Reading a minibinder interface on a PIN domain protein

A tryptophan on one of the target's helices marks this binding site, with phenylalanines, valines and charged residues around it. The target is a PIN domain-containing protein from Candidatus Shapirobacteria, possibly one domain of it, and the binder is a 65-residue helical miniprotein. All structures and binding effects here are inferred by computation, not measured.

Target sequence: MPENKIILLDTMIVGGLFALNKKGNKIEENKTEWKRAVIKIVNIFENKRLLAPPSVCFELMCWDKNWHKFVTEKSRSVFNYSSEPISNETLQIASKFAYTCGESFGETNEIKYKLKSMDPITAAYAINHKYYILTENEKYFPESFFKIVSIEKLILFGKDGKKYRRFLYLLESN

Starting binder: MSEEEKEDEELFESFSDSKLELYLQILEMKALFLEAFDDDDDDDKDALKEFNTEIKIIKNILKRR

The two are predicted to dock like this:
Amino acid sequence: MPENKIILLDTMIVGGLFALNKKGNKIEENKTEWKRAVIKIVNIFENKRLLAPPSVCFELMCWDKNWHKFVTEKSRSVFNYSSEPISNETLQIASKFAYTCGESFGETNEIKYKLKSMDPITAAYAINHKYYILTENEKYFPESFFKIVSIEKLILFGKDGKKYRRFLYLLESN
Amino acid sequence: MSEEEKEDEELFESFSDSKLELYLQILEMKALFLEAFDDDDDDDKDALKEFNTEIKIIKNILKRR
């Protein structure tokens, strides 16, 4: 199979890095610093393309009225938003991911709660299509299913003038 | 064309098509995010105008290649 060029974005990459939502956001965007960080991403992932899968689109639509309108009316024309429905096959892969990872983690309510979220569906799309996942929370995509193929550090500036380090993990299914 | 726009065009001309296409994905998402908020903030309006100018420049470069 030819090398896959698609990176699935998790919800916080879309909303917390690319949008850098001002409302309630403690990180103040300076346009120059945002552009510098984004160009670093562009240089590293130049031959990849971005996709917000239906699971991520659903989570974004739940944030508020403006995000609902944004995803339903605008992002489909801009992102290479997958229009493919969540199939029975995708649900079967996602549920297997969820119960297998639940048995492996076993430890915290946060992880167990996340395994009943949209994350297993995002993982199922990546497994089924051999897409990469870009996330800040690699622990929700365990080594039994994914390997880390890249770790990239970004520096952003908060409203308090402090530097905030963010680590982006590029994941590939096993 | 302003001096800033000429500098931007020179920068984007140095990018490969692949870089331009990826940056365009992110810029278009950013511009649409800025529009999605009920926005009376002048800084956001200025940022949106600047991002839309960059989008236009990149699209023109890609079209003529």
């Amino acid at each position: 199979m030819p090398e896959n060029k698609i990176i699935l974005l998790d919800t916080m990459i879309v909303g917390g890095l690319f949008a850098l939502n001002k409302k309630g956001n403690k990180i103040e965007e300076n346009k120059t610093e945002w552009k510098r960080a984004v160009i670093k991403i562009v240089n590293i992932f130049e031959n990849k393309r971005l996709l917000a899968p239906p699971s991520v689109c659903f989570e974004l639509m739940c944030w508020d009225k403006n995000w609902h309108k944004f995803v339903t009316e605008k992002s489909r024309s801009v992102f290479n938003y997958s229009s493919e429905p969540i199939s029975n096959e995708t649900l079967q892969i996602a549920s297997k991911f969820a119960y297998t990872c639940g048995e492996s983690f076993g430890e915290t309510n946060e992880i167990k709660y996340k395994l009943k979220s949209m994350d297993p569906i995002t993982a199922a799309y990546a497994i089924n299509h051999k897409y990469y996942i870009l996330t800040e929370n690699e622990k929700y995509f365990p080594e039994s299913f994914f390997k880390i193929v890249s770790i990239e550090k970004l520096i952003l500036f908060g409203k308090d003038g402090k530097k905030y380090r963010r680590f982006l993990y590029l994941l590939e299914s096993n | 064309m302003s001096e800033e726009e000429k500098e931007d065009e020179e920068l984007f001309e140095s990018f490969s098509d692949s870089k331009l296409e990826l940056y365009l994905q992110i810029l278009e998402m950013k511009a649409l995010f800025l529009e999605a908020f009920d926005d009376d903030d002048d800084d956001d309006k200025d940022a949106l105008k600047e991002f839309n100018t960059e989008i236009k420049i990149i699209k023109n470069i890609l079209k003529r290649r």

Each mutant is made from, and compared with, the best design so far, called the template. Mutations always refer to the binder.

1. Problem: Suppose Ser18→Thr + Lys19→Arg is introduced. On the second helix, Ser18 touches target Glu46 and makes a backbone hydrogen bond with Arg49, while Lys19 lies against target Val42, Asn43 and Glu46, hydrogen-bonding to Asn43. What happens to binding? Solution: Predicted binding decreases sharply. Arg19 keeps the lysine's contacts and adds a salt bridge to Glu46, but Thr18 switches to target Asn47, and binder Glu21 loses its salt bridge to Arg49. This end of the helix may tolerate extra bulk poorly.

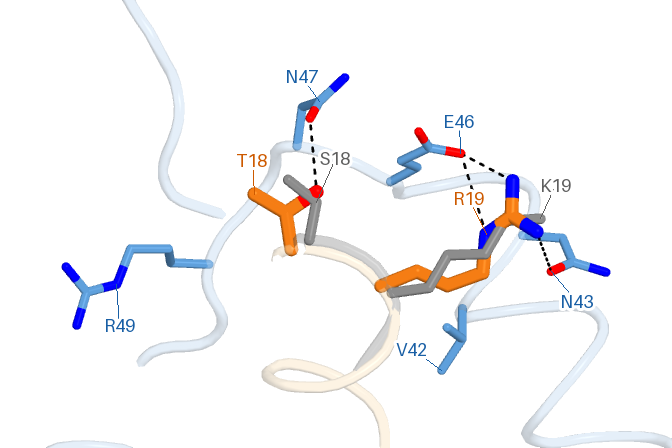
Ser18→Thr + Lys19→Arg near target Val42, Asn43, Glu46, Asn47 and Arg49, with old side chains gray, new ones orange and target residues blue. Only one of the repeated predictions is pictured each time, with dashes for its possible hydrogen bonds; a bond that most other predictions lack is treated as absent in the text.

2. Problem: Leu32, further along that helix, rests on target Phe70, Lys74 and Val78. Glu54, on the third helix, pairs with target Lys31 and Lys35. Rate Leu32→Thr + Glu54→Trp as a modification. Solution: Very harmful, by prediction. Thr32 no longer reaches Lys74, and Trp54 leans on Lys35 without either salt bridge. A short polar side chain probably covers the Phe70 patch poorly, though either mutation could contribute.

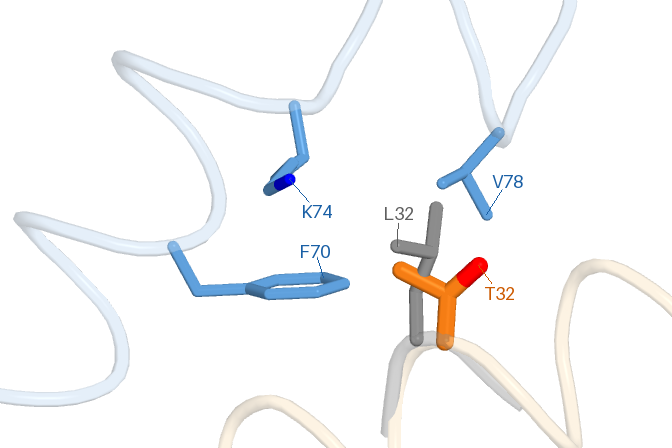
Leu32→Thr beside target Phe70, Lys74 and Val78.

3. Problem: Lys19 spans target Val42, Asn43 and Glu46, whereas loop residue Asp41 has no lasting contact. How does Lys19→Ser + Asp41→Asn affect the bound state? Solution: The modelled bound state is strongly destabilised. Ser19 offers only a hydrogen bond to Glu46, and Asn41 stays clear of the target. Losing lysine's long reach is the likelier cause.

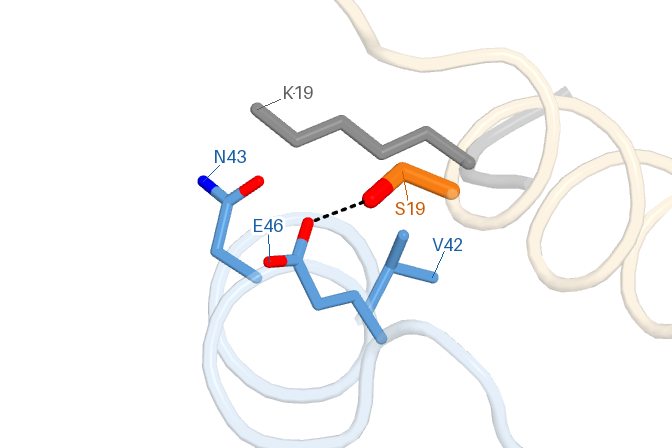
Lys19→Ser beside target Val42, Asn43 and Glu46.

4. Problem: The same positions change again, one hydrogen-bonded to target Asn43 and the other free. Is binding preserved in Lys19→His + Asp41→Asn? Solution: No, it is predicted to fall greatly. No reliable bound arrangement emerges, so there are no contacts to read. A short, rigid ring may be a poor substitute for flexible lysine.

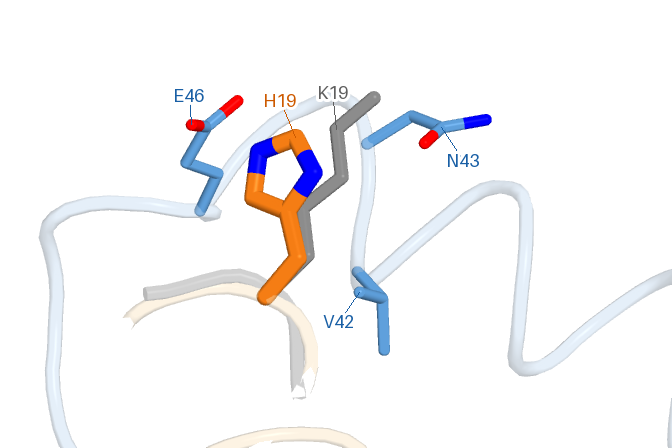
Lys19→His overlaid on the template's pose, near target Val42, Asn43 and Glu46.

5. Problem: In the second helix, Gln25 touches target Leu50 and hydrogen-bonds to its backbone, while Phe33 nestles among target Phe18, Ala19, Trp67 and Phe70. Imagine a binder differing only by Gln25→Glu + Phe33→Leu. How would its affinity compare? Solution: Expected affinity is far lower, and the binder's placement is uncertain. Plausibly, leucine underfills the aromatic pocket, or glutamate brings an unwelcome charge to a nonpolar surface.

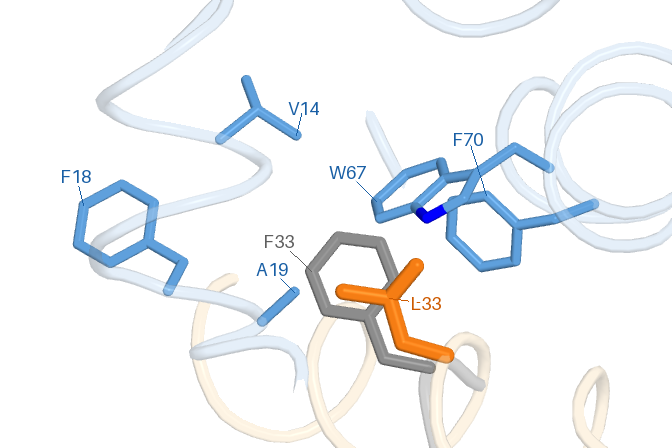
Phe33→Leu overlaid on the template's pose, among target Val14, Phe18, Ala19, Trp67 and Phe70.

6. Problem: Gln25 and Ile26 both meet target Leu50, and Ile26 also touches target Phe18, Trp34 and Val38. Does Gln25→Ala + Ile26→Met help or hurt? Solution: It hurts predicted binding badly. Ala25 only grazes target Val78. Met26 keeps Phe18 and Val38 and reaches Phe79, but leaves Trp34 and Leu50. The pair probably fills this hydrophobic stretch less well.

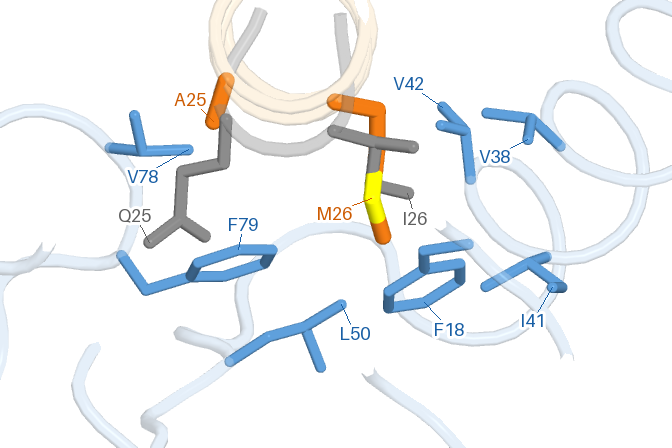
Gln25→Ala + Ile26→Met among target Phe18, Val38, Leu50, Val78 and Phe79.

7. Problem: Met29, in the second helix, contacts target Phe79, and Phe51, in the third, contacts target Lys31 and Trp34. What happens to binding with Met29→Gln + Phe51→Tyr? Solution: Computed binding drops steeply. The binder adopts another pose, in which neither new residue holds a contact. Added polarity on the hydrophobic face may be responsible.

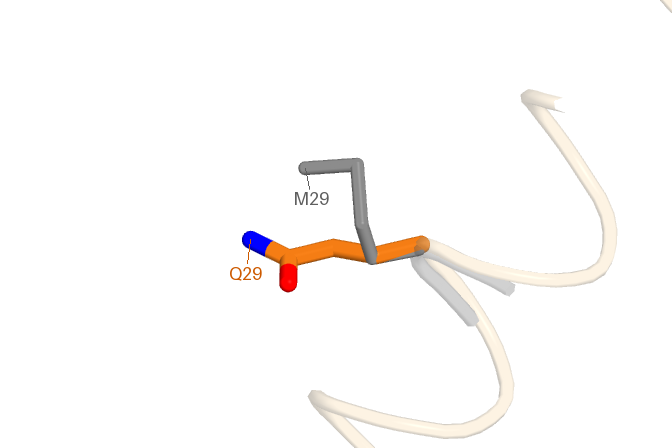
Met29→Gln with the old binder overlaid on the new pose, and no target residue near enough to draw.

8. Problem: Ser18 sits by target Glu46 and Arg49, and Asp41 is unengaged. Rate Ser18→Lys + Asp41→Tyr. Solution: Harmful, according to the prediction. Lys18 comes close to target Lys5, Tyr41 merely brushes target Glu28, and binder Ser16 loses its hydrogen bond to Glu46. Repulsion between the lysines is a reasonable suspect.

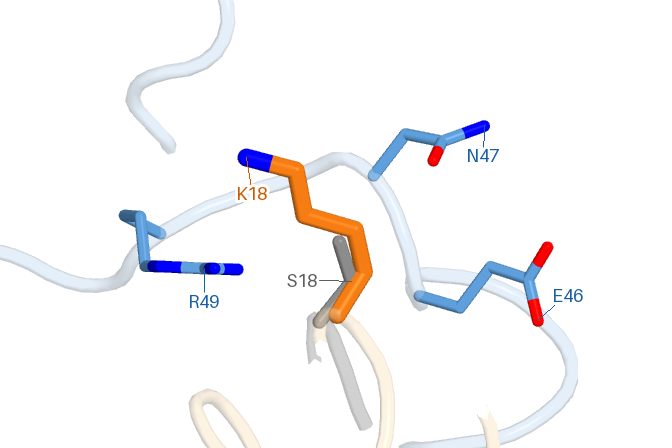
Ser18→Lys near target Glu46, Asn47 and Arg49.

9. Problem: Phe33 occupies the pocket of target Phe18, Ala19, Trp67 and Phe70, while Glu35, on the same helix, has no regular partner. How would you characterise the bound state after Phe33→Ser + Glu35→Trp? Solution: It is predicted to be severely destabilised, with no dependable pose. Serine would leave the pocket largely empty. Together with mutant 5, this suggests the ring matters, although neither changes it alone.

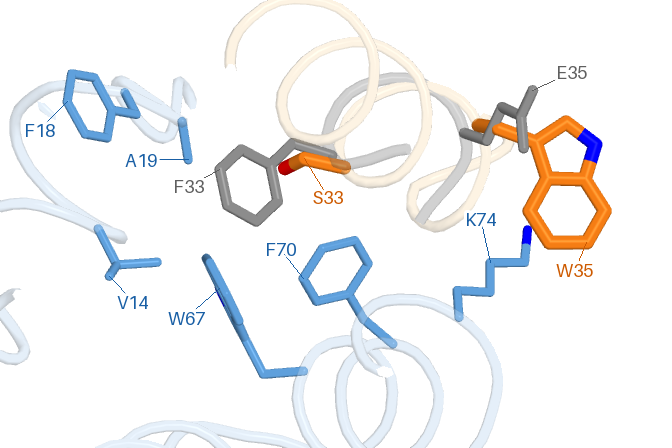
Phe33→Ser + Glu35→Trp overlaid on the template's pose, near target Phe18, Ala19, Trp67, Phe70 and Lys74.

10. Problem: Ser18 meets target Glu46 and Arg49, and Ala36, late in the second helix, touches target Phe70. Is binding preserved in Ser18→Tyr + Ala36→Ser? Solution: No, the prediction is much weaker, and no trustworthy complex forms. Threonine, lysine and tyrosine at 18 all accompany losses, hinting that a small residue fits best, though the hydroxyl at 36 may also cost something.

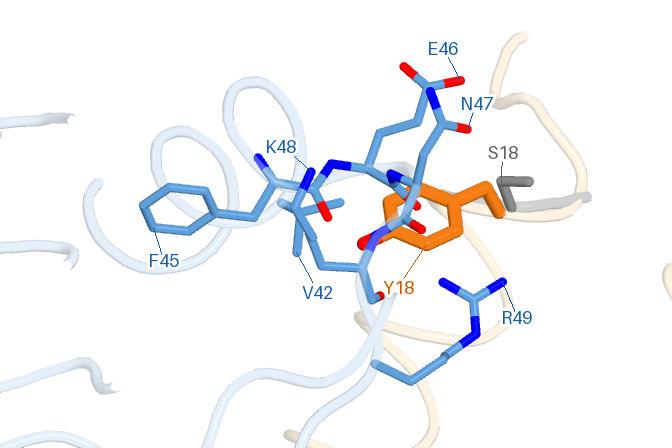
Ser18→Tyr overlaid on the template's pose, near target Phe45, Glu46, Asn47, Lys48 and Arg49.

11. Problem: Leu32 lies on target Phe70, Lys74 and Val78, and Glu54 forms salt bridges with target Lys31 and Lys35. How would the affinity of Leu32→Phe + Glu54→Met compare? Solution: Predicted affinity is higher, and this mutant becomes the template. Phe32 rests on Phe70 and Lys74, Met54 lies along Lys35, and binder Met29 gains target Ala19. An aromatic face may suit Phe70 and the lysine's hydrocarbon stem. The salt bridges at 54 appear dispensable, but the credit cannot be divided.

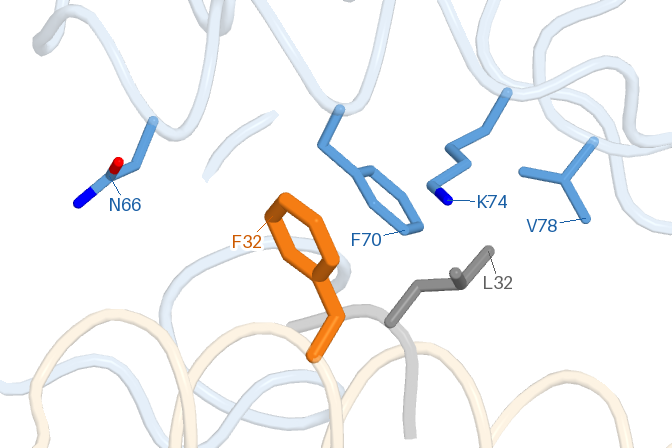
Leu32→Phe near target Asn66, Phe70, Lys74 and Val78.

12. Problem: Asp8, on the first helix, pairs with target Lys35, and Gln25 now only skims target Ser77 and Val78. Does Asp8→Tyr + Gln25→Trp help or hurt? Solution: Neither, as modelled, so the template stays. Tyr8 hydrogen-bonds to Lys35, and Trp25 covers target Phe18, Val78 and Phe79, while binder Met29 and Phe33 lose Phe79 and Ala19 respectively. The new packing may be offset by those losses or by the missing salt bridge.

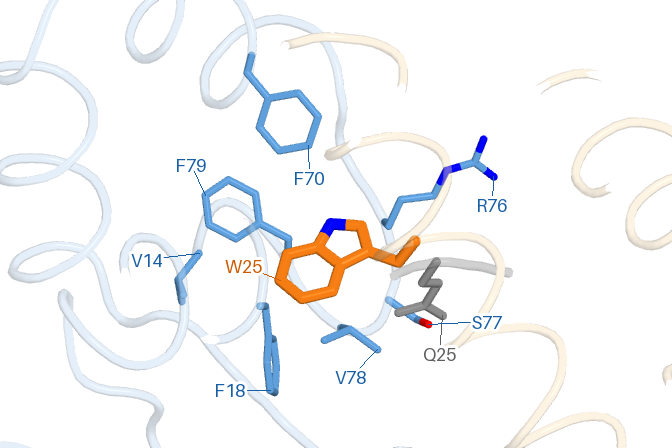
Gln25→Trp near target Phe18, Phe70, Ser77, Val78 and Phe79.

13. Problem: Early in the second helix, Leu22 touches target Val42 and Leu50, and Tyr23 covers target Val38, Ile39 and Val42. What happens to binding with Leu22→Val + Tyr23→Val? Solution: A large decrease is predicted. Val22 meets target Phe45 and Leu50, and Val23 meets Trp34 and Val38, so both abandon Val42. Valines are probably too short here, and their branching also disfavours helices.

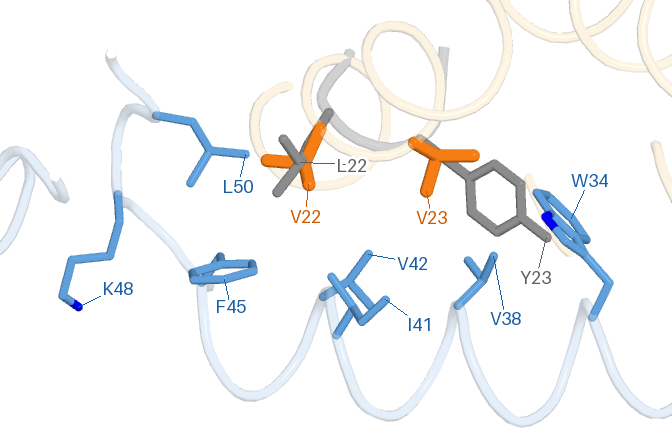
Leu22→Val + Tyr23→Val among target Trp34, Val38, Val42, Phe45 and Leu50.

14. Problem: Lys30, midway along the second helix, leans on target Trp34, and Phe51 touches target Lys31 and Trp34. Rate Lys30→Leu + Phe51→Tyr. Solution: Most likely neutral in predicted binding, and neither mutation is kept. Both new residues contact Trp34, and Leu30 adds target Leu20. Nonpolar packing seems an adequate replacement for lysine. The apparent tolerance of Tyr51 also points to Met29→Gln as the trouble in mutant 7.

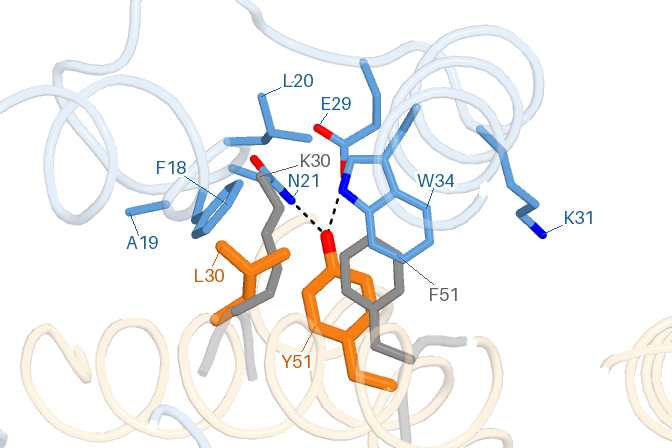
Lys30→Leu + Phe51→Tyr near target Leu20, Glu29, Lys31 and Trp34.

15. Problem: Phe32 sits against target Phe70 and Lys74, while Ala47, in the third helix, scarcely reaches target Lys31. How does Phe32→Leu + Ala47→Gln affect the bound state? Solution: The computed bound state is destabilised. Leu32 keeps the same partners and Gln47 grazes target Glu29, but binder Met29 loses target Ala19 and Phe70. This fits a preference for phenylalanine at 32, without excluding a cost from Gln47.

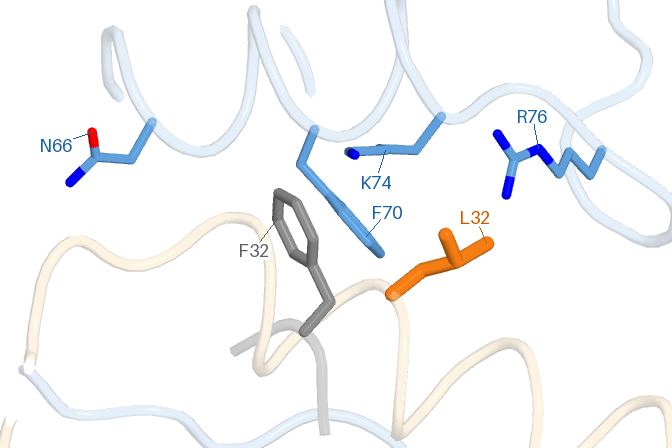
Phe32→Leu near target Asn66, Phe70, Lys74 and Arg76.

16. Problem: Lys19 lies along target Val42, Asn43 and Glu46, and Phe32 along target Phe70 and Lys74. Is binding preserved in Lys19→Arg + Phe32→Lys? Solution: No, it is expected to be greatly reduced, and no pose can be assigned with confidence. Lys32 would put a positive charge beside Lys74, while Arg19 also features in the loss of mutant 1, so either could be responsible.

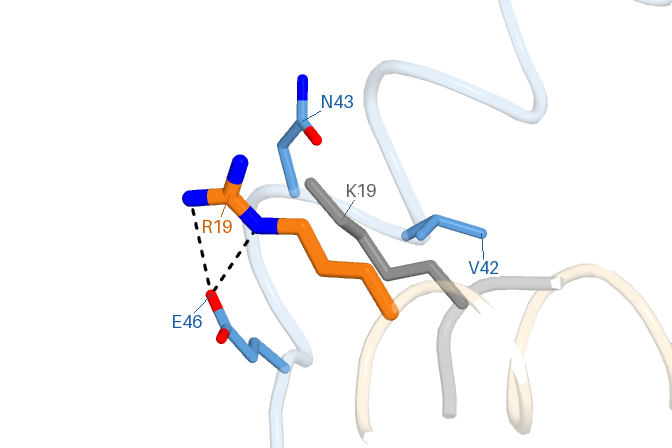
Lys19→Arg beside target Val42, Asn43 and Glu46.

17. Problem: Leu24, in the second helix, has no persistent target contact, and Asp43, in the third, only just reaches target Lys159. How would the affinity of Leu24→Gln + Asp43→Gln compare? Solution: Predicted affinity is roughly unchanged, and the template stands. Gln24 remains unengaged and Gln43 brushes target Glu29. Both positions probably lie too far out to matter much.

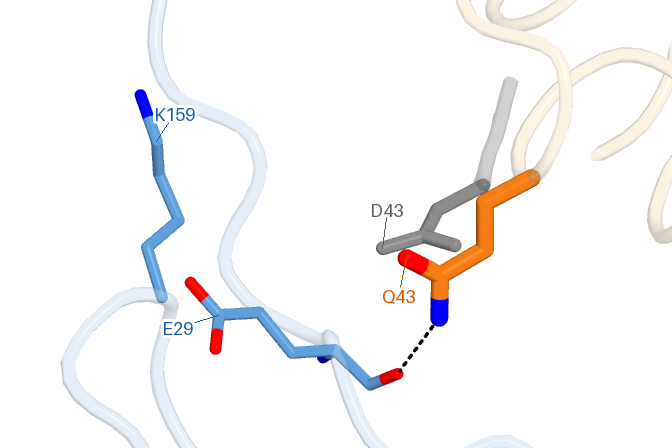
Asp43→Gln near target Glu29 and Lys159.

18. Problem: Gln25 makes glancing contact with target Ser77 and Val78, and Lys30 rests on target Trp34. Does Gln25→Phe + Lys30→Arg help or hurt? Solution: It helps predicted binding, giving a new template. Phe25 settles against target Phe18, Ser75, Val78 and Phe79. Arg30 hydrogen-bonds to the backbone of target Leu17 and Phe18, touches Ala19 and Leu20, and forms a salt bridge with Glu29. Arginine's branched, charged head plausibly suits these acceptors. Since Trp25 covers similar ground in mutant 12 without a net gain, a ring at 25 may not be the whole explanation.

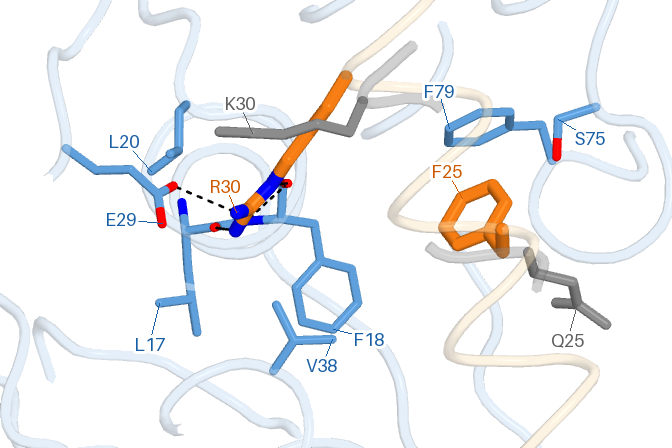
Gln25→Phe + Lys30→Arg among target Leu17, Phe18, Leu20, Glu29, Ser75 and Phe79.

19. Problem: Leu22 contacts target Val42 and Leu50, and Phe32 now spreads over target Asn66, Lys69, Phe70 and Lys74. What happens to binding with Leu22→Gly + Phe32→Asp? Solution: Modelled binding decreases markedly. Gly22 hardly reaches target Val42 and Phe45. Asp32 stays by Phe70 and Lys74 and gains a salt bridge to target Arg76. That probably cannot repay the lost hydrophobic surface, and glycine may loosen the helix.

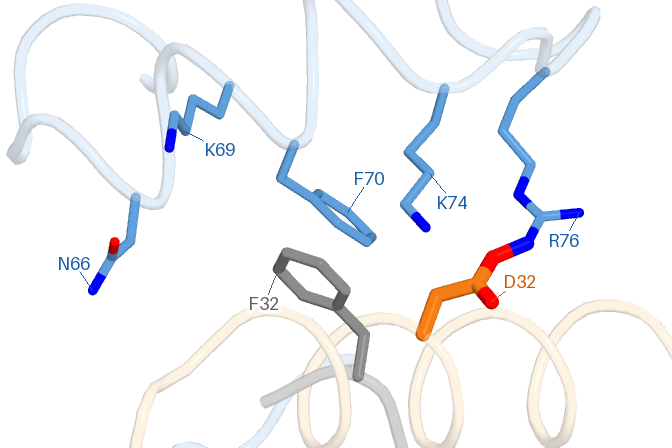
Phe32→Asp near target Asn66, Lys69, Phe70, Lys74 and Arg76.

The best design overall is mutant 18, carrying Gln25→Phe + Lys30→Arg + Leu32→Phe + Glu54→Met. It is predicted to bind far better than the starting binder, with a confidently modelled interface.

Final binder: MSEEEKEDEELFESFSDSKLELYLFILEMRAFFLEAFDDDDDDDKDALKEFNTMIKIIKNILKRR

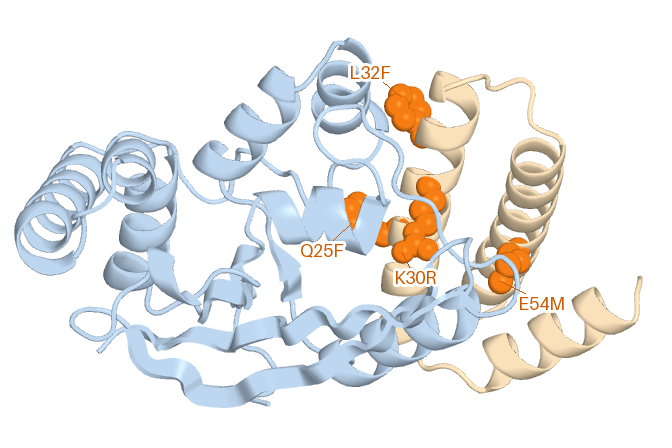
The final complex, with the target pale blue, the binder pale orange and side chains that differ from the start as orange spheres.

The predictions favor a long hydrophobic face on the binder's second helix, though paired mutations make each single preference an inference. Leu22, Tyr23 and Ile26 cover the target surface around Val38 and Val42. Phe25, Met29, Phe32 and Phe33 supply large nonpolar side chains for the region of target Phe18, Trp67, Phe70 and Phe79. Binder Leu27, Phe51 and Met54 surround target Trp34.

The favored polar residues are a small serine at 18, lysine at 19 for target Asn43, and arginine at 30 for target Glu29 and the nearby backbone. Binder positions 24 and 43 look permissive. The predictions disfavor enlarging Ser18, replacing Lys19, shrinking residues 22, 23 or 33, and putting polar or charged side chains at 29 or 32, even when a salt bridge is gained.